# Fitting a two-helix minibinder to a NifU family protein

A binder for this site has to cover exposed leucine, methionine and phenylalanine side chains while also accommodating acidic neighbours and a loop with exposed backbone. Burying hydrocarbon is generally favorable, but a polar group stripped of water needs a new partner.

The target is a NifU family protein from Actinomycetes, possibly a single domain of it: MPQAQDVVNEVLELLEPMVAPDGGSIRLAEFAPEQSRLTVDYSRGHNDACATCVLDGESLKAFIEEGLQTRGIELAEVTVREPDLAG

The starting design is a 69-residue minibinder: SYLERIKAILYGLIAGHFSKIQKLKKILRRDPNDRRAQRALRMTQRKAKAAFRGWLDVMEALKEEARNQ

Co-folded model of the target and the binder:
Amino acid sequence: MPQAQDVVNEVLELLEPMVAPDGGSIRLAEFAPEQSRLTVDYSRGHNDACATCVLDGESLKAFIEEGLQTRGIELAEVTVREPDLAG
Amino acid sequence: SYLERIKAILYGLIAGHFSKIQKLKKILRRDPNDRRAQRALRMTQRKAKAAFRGWLDVMEALKEEARNQ
């Protein structure tokens, strides 16, 4: 049985190529399997040629949930924080 | 390679869905009761998720291809 931590890491790694071209990054902030919670920090990039092509946090959350579900993991809470947008 | 071409096509498709999602969200911020935009947003989000499932399949196939090289 693969450990849930390894599955979470793999899903985030598969998502990195979708945000990296824009200068974005995805970082695991907290994974608490006993509480069925995952928190991810997302630094949104920018794309001067297509500003609307930049992945938003809501879409990233949905992709994380889908990636985990296809690997047999369903969490009670997936939170995507965007610390750069707090200002 | 063939899988790398499919990966590139899926990336472009997903980026197009993101662009449409952002435009629809902008419309809904100005008029939250626009039922056409609400339906289009849900449809576009569904399409983006389906394209992402294809992306996962292609990435796994690429990993398997690399193992057999």
């Amino acid at each position: 049985m693969p450990q849930a931590q390894d599955v979470v890491n793999e899903v985030l790694e598969l998502l990195e190529p979708m945000v990296a071209p824009d200068g974005g990054s995805i970082r695991l902030a907290e994974f608490a399997p006993e509480q069925s919670r995952l928190t991810v920090d997302y630094s949104r990039g920018h794309n001067d040629a297509c500003a609307t092509c930049v992945l938003d946090g809501e879409s990233l959350k949905a992709f994380i949930e889908e990636g985990l579900q296809t690997r047999g993991i369903e969490l009670a809470e997936v939170t995507v924080r965007e610390p750069d947008l707090a200002g | 390679s063939y899988l790398e071409r499919i990966k590139a096509i899926l990336y472009g498709l997903i980026a197009g869905h993101f662009s449409k999602i952002q435009k629809l969200k902008k419309i809904l911020r100005r008029d939250p009761n626009d039922r056409r935009a609400q339906r289009a947003l849900r449809m576009t989000q569904r399409k983006a998720k389906a394209a992402f499932r294809g992306w996962l399949d292609v990435m796994e196939a690429l990993k398997e291809e690399a193992r057999n090289q």

All structures and binding effects here come from computation rather than experiment. Each step makes substitutions in the parent, the best design so far, and is judged against it.

## Around the target's hydrophobic patch

Step 1 is A48->M, in the binder's second helix, where the alanine rests against target F63. If tested, it should come out behind the parent. The methionine still meets F63, but binder F18 trades its own F63 contact for the target loop, binder A15 leaves target C53, and binder Q22 loses its hydrogen bond to target D56. The longer side chain probably disturbs the neighbouring helix's fit.

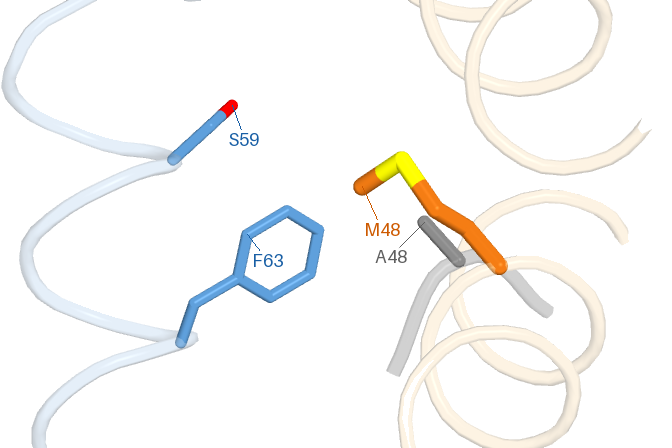
A48->M beside target S59 and F63, with the old side chain gray, the new one orange and target residues blue. In every panel, a dashed line is a polar contact in that particular model; only those that persist from model to model count as bonds in the text.

Step 2, F52->W, replaces a ring nestled among target L15, M18, F63 and E66. With it in place, the binder is predicted to bind far more loosely. No reliable bound structure emerges, so crowding by the larger indole is only a plausible explanation.

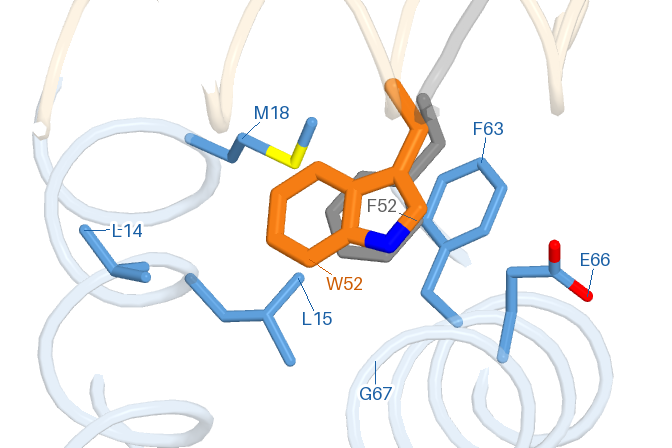
F52->W among target L14, L15, M18, F63, E66 and G67.

Step 3 is K23->A/R53->Q/K63->A. Binder K23 only grazes target T52, while R53 forms a salt bridge with target E66 and K63 with target E10. The predicted effect is strongly affinity-reducing, and the variant cannot be placed with any certainty. Losing positive charge opposite an acidic surface is a likely cause, though no single substitution can be blamed.

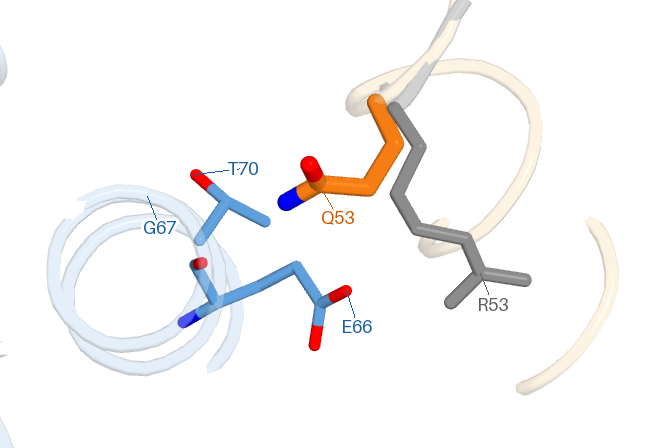
R53->Q near target E66, G67 and T70, with the variant laid onto the parent's pose.

## Between the target loop and the F63 helix

Step 4, A15->Y, changes a first-helix alanine that touches target C53. Edited this way, the binder is expected to bind less strongly. The tyrosine keeps C53 and adds a hydrogen bond to target D22, while binder K49 loses touch with target E66. Making room for the ring may cost more than the new bond returns.

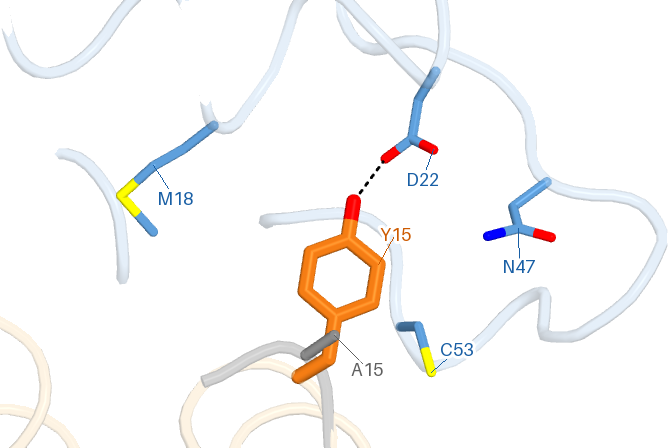
A15->Y with target M18, D22, N47 and C53.

Step 5 is Q22->M. The glutamine lies against target T52 and hydrogen-bonds to target D56. The methionine form is predicted to grip less tightly. Its placement is uncertain, but methionine cannot donate a hydrogen bond from its side chain, which may matter beside this polar loop.

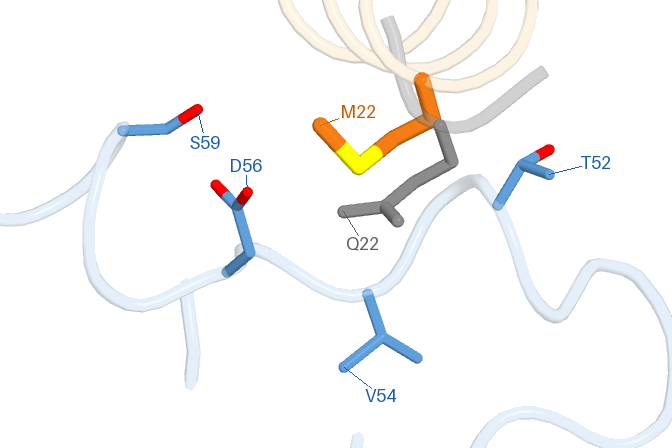
Q22->M beside target T52, V54, D56 and S59.

Step 6, K49->V, replaces a second-helix lysine that leans on target E66 without forming a salt bridge. The change is predicted to help binding, and this variant becomes the parent. Valine keeps the E66 contact and also reaches target F63, so it probably extends the hydrophobic cover over that ring.

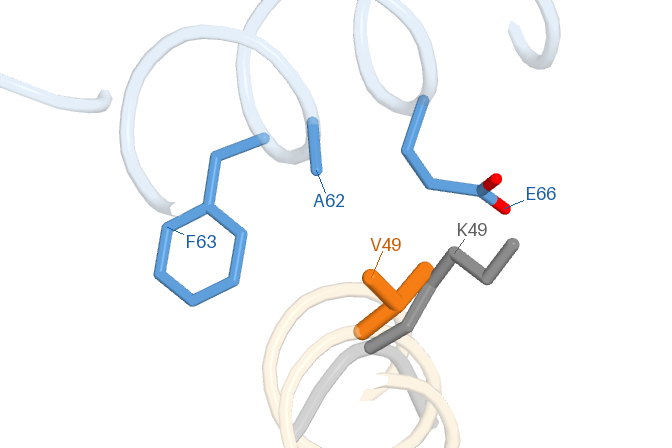
K49->V with target A62, F63 and E66.

Step 7 is F18->E, in the first helix, where the ring contacts target C53, L55 and F63. In a test, it should finish far ahead of the parent, and it is carried forward. The glutamate still lies along C53 and L55, and it hydrogen-bonds to target S59 and the backbone of target D56. Binder Q22 also switches from D56 to the backbone of target T52 and V54. Satisfying these polar groups apparently outweighs having D56's negative charge nearby.

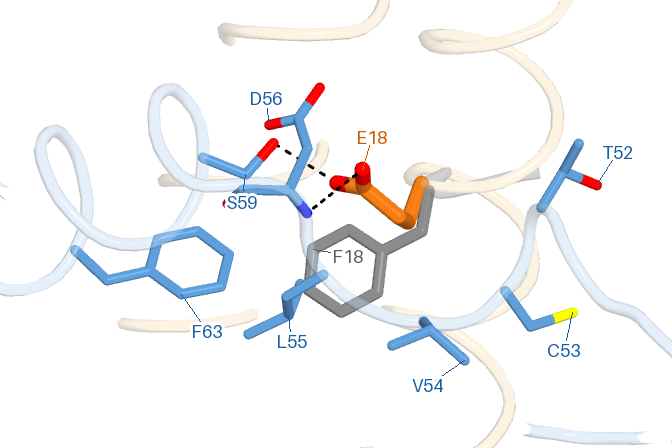
F18->E against target T52 through D56, S59 and F63.

Step 8 is E18->N/A48->E/L56->F. Binder E18 holds the loop as just described, A48 touches target F63, and L56 touches target L14. With these substitutions, the binder is expected to bind more loosely. N18 keeps the bond to target S59 but moves its backbone bonding to target T52 and V54. E48 also bonds to S59, and F56 spreads over target V11, L14 and G67. Meanwhile binder V49 loses F63, and binder W55 loses its hydrogen bond to the L14 backbone. The new contacts may displace better ones, but the individual effects cannot be separated.

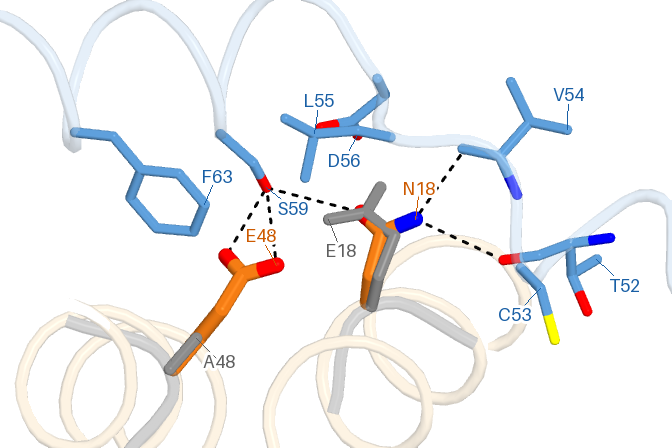
E18->N/A48->E with target T52 through D56, S59 and F63.

## The rim of the interface

Step 9, E60->A, removes a second-helix glutamate that pairs with target R71 but also sits near target E10. The prediction is affinity-neutral, so the parent stays. Alanine just brushes target L14. The lost attraction and the relieved repulsion may roughly cancel.

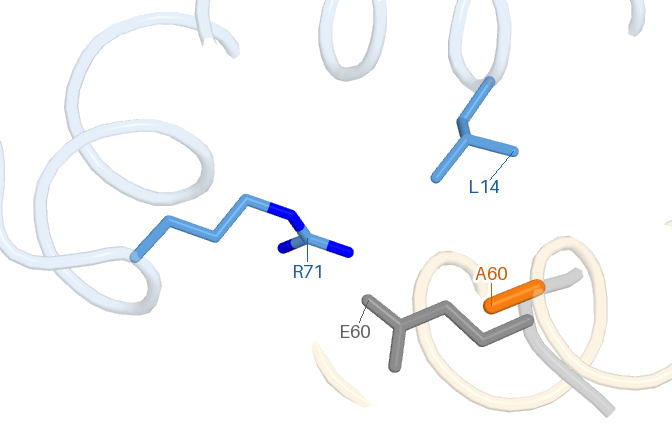
E60->A near target L14 and R71.

Step 10 is K26->A, at a first-helix position with no lasting target contact. The edited binder should bind about as strongly, and the parent is kept. Alanine finds no partner either, consistent with a position outside the interface.

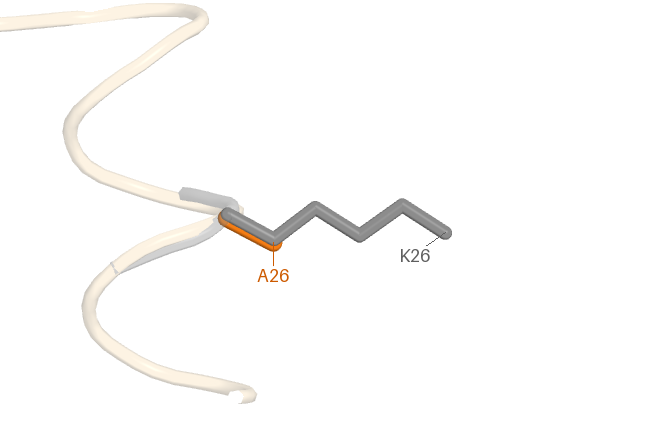
K26->A, with no target residue close enough to draw.

Step 11 is Y11->F/Q45->R/M59->D. Binder Y11 lies on target M18 and P21 and hydrogen-bonds to target D22, Q45 skims target E58, and M59 rests on target P17. This form is predicted to hold the target less tightly. R45 gains a salt bridge to E58, but F11 keeps only M18, and D59 hardly reaches the target. Binder W55 also loses its backbone hydrogen bond, and binder E60 its salt bridge. Together, these losses probably outweigh the new ion pair.

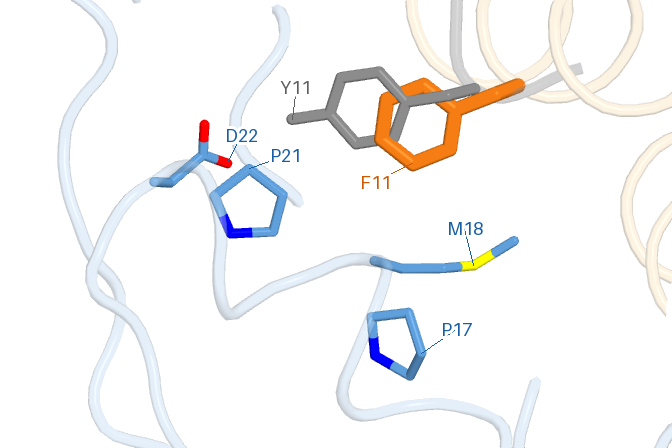
Y11->F beside target P17, M18, P21 and D22.

Step 12, K7->M, alters a first-helix lysine in glancing contact with target P17. The change is computed to be neutral for binding and is not kept. Methionine makes no steady contact, so it seems to have nothing to bury itself against.

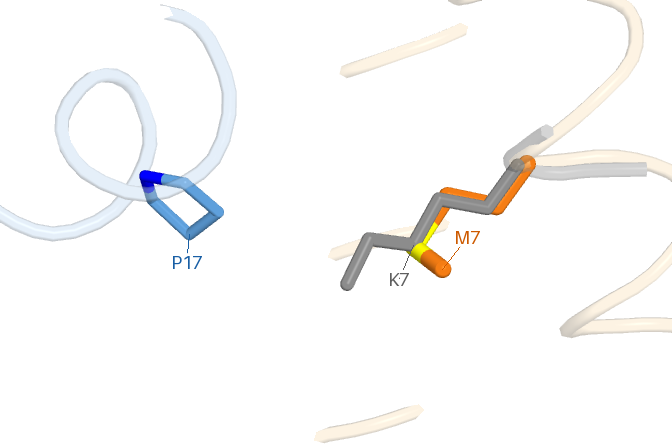
K7->M near target P17.

## The acidic edge and the middle of the site

Step 13 is K25->I, at a first-helix lysine that forms salt bridges with target D56 and E58. If tested, it should fall far behind the parent. There is no dependable model of the complex to explain why. Lost charge pairing is one candidate, and isoleucine's branched shape is another.

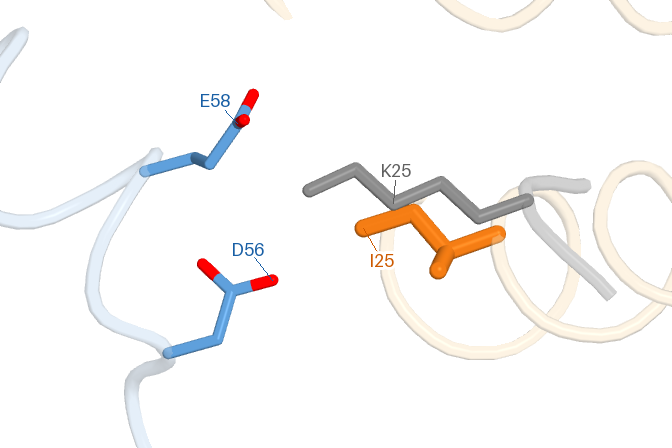
K25->I opposite target D56 and E58.

Step 14 is I6->Q/F52->A/E60->A. Binder I6 has no steady target contact, F52 sits among target L15, M18, F63 and E66, and E60 lies near target E10 while pairing with target R71. Once these are made, the binder is predicted to bind more tightly, and it becomes the parent. Q6 stays clear of the target, A60 makes only faint contact, and A52 keeps just F63, while binder L56 now reaches L15. A smaller residue at 52 may let the helix settle better, which would fit the result with tryptophan. E60->A was neutral alone, but neither of the other substitutions is isolated, so the credit belongs to the set.

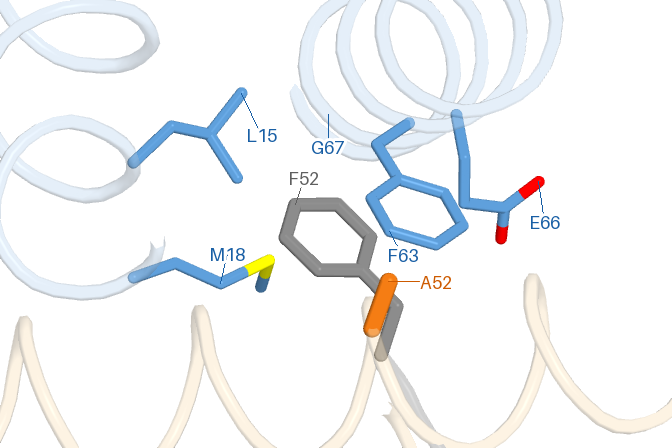
F52->A among target L15, M18, F63, E66 and G67.

Step 15, K25->N, returns to the lysine, which still bridges target D56 and E58. The computed effect on affinity is neutral, and the parent stands. Asparagine has no lasting target contact, so those salt bridges appear dispensable in this parent.

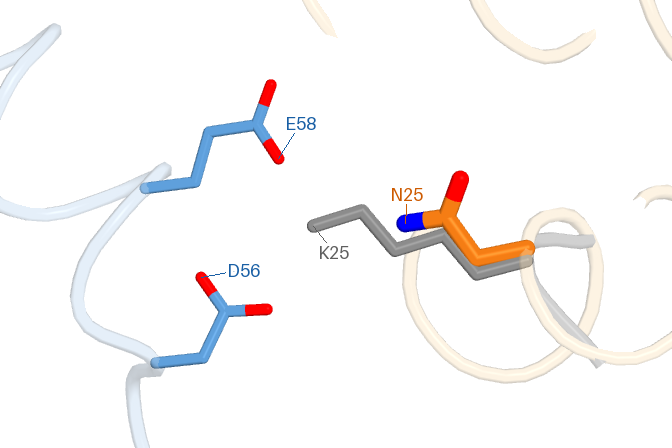
K25->N opposite target D56 and E58.

Step 16 is K25->Y, replacing the same salt-bridging lysine. This binder is expected to bind about as strongly, and again the parent stays. Tyrosine only grazes target D56. Neither lost charge nor size alone seems to explain the isoleucine result, although that came from an earlier parent.

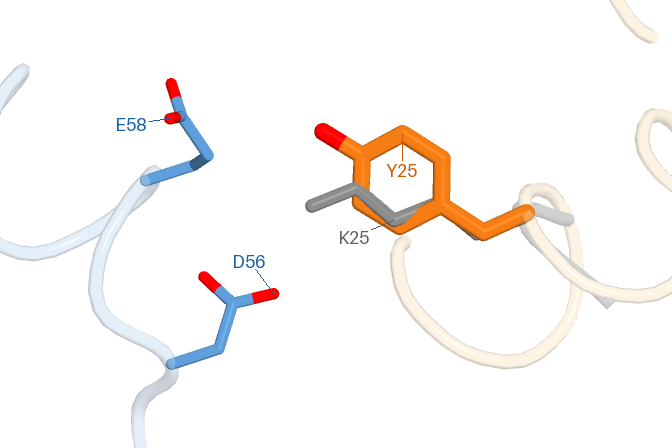
K25->Y opposite target D56 and E58.

Step 17 is K25->I/M59->L/A60->L. Binder K25 pairs with target D56 and E58, M59 covers target L14 and P17, and A60 lightly touches target L14 and R71. This form is predicted to grip far less tightly, and its bound position is unresolved. Both variants carrying I25 fare badly, perhaps because branching next to the backbone suits this helical position poorly, but the leucines could also contribute.

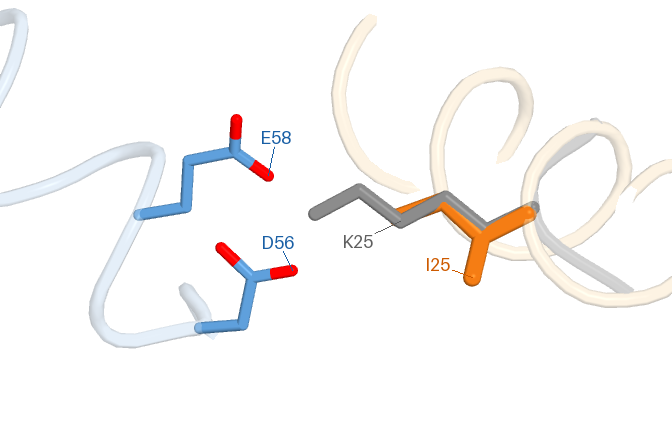
K25->I near target D56 and E58, with the variant laid onto the parent's pose.

Step 18, E18->W, replaces the glutamate that lies along target C53 and L55 and bonds to target S59 and the D56 backbone. The change is predicted to hurt binding severely and is dropped. Tryptophan contacts target C53, V54 and L55 and hydrogen-bonds to the loop backbone, but the S59 and D56 bonds disappear. Binder S19 loses its backbone pairing with target T52, binder A15 leaves C53, and binder Y11 leaves target P21. The bulky ring probably pushes the first helix out of register.

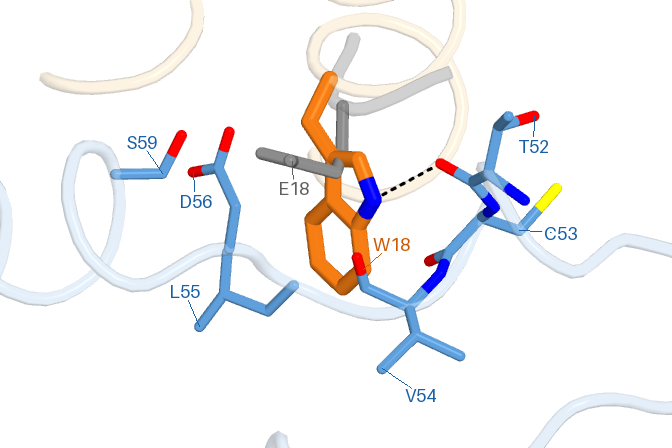
E18->W against target T52 through D56 and S59.

## What this target wants

The best design is the one from step 14, carrying I6->Q/F18->E/K49->V/F52->A/E60->A. It is predicted to bind far better than the start, and its modelled interface is well defined.

Its sequence is: SYLERQKAILYGLIAGHESKIQKLKKILRRDPNDRRAQRALRMTQRKAVAAARGWLDVMAALKEEARNQ

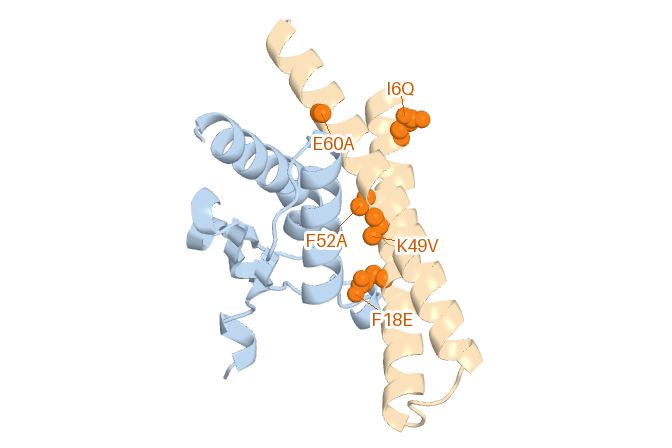
The whole final complex, with the target pale blue, the binder pale orange and side chains that differ from the start as orange spheres.

At the target loop, the predictions favor hydrogen-bonding partners. The clearest preference is glutamate at binder position 18, reaching target S59 and the D56 backbone. Binder S19 and Q22 bond to the same loop, with a small alanine at 15 alongside. Aromatic rings at 15 or 18 and methionine at 22 are disfavored.

Over target F63, the predictions favor compact nonpolar side chains: binder A48, V49 and, with less direct evidence, A52. Methionine at 48 and tryptophan at 52 are best avoided. Larger binder residues, Y11, I14, W55, L56 and M59, cover the target helix bearing L14, L15, P17 and M18.

At the rim, the predictions support keeping binder R53 and K63 opposite target glutamates, although these were changed only as part of a group. Binder positions 7, 26 and 60 tolerate the single substitutions tried. Position 25 accepts lysine, asparagine or tyrosine, but the predictions argue against isoleucine there.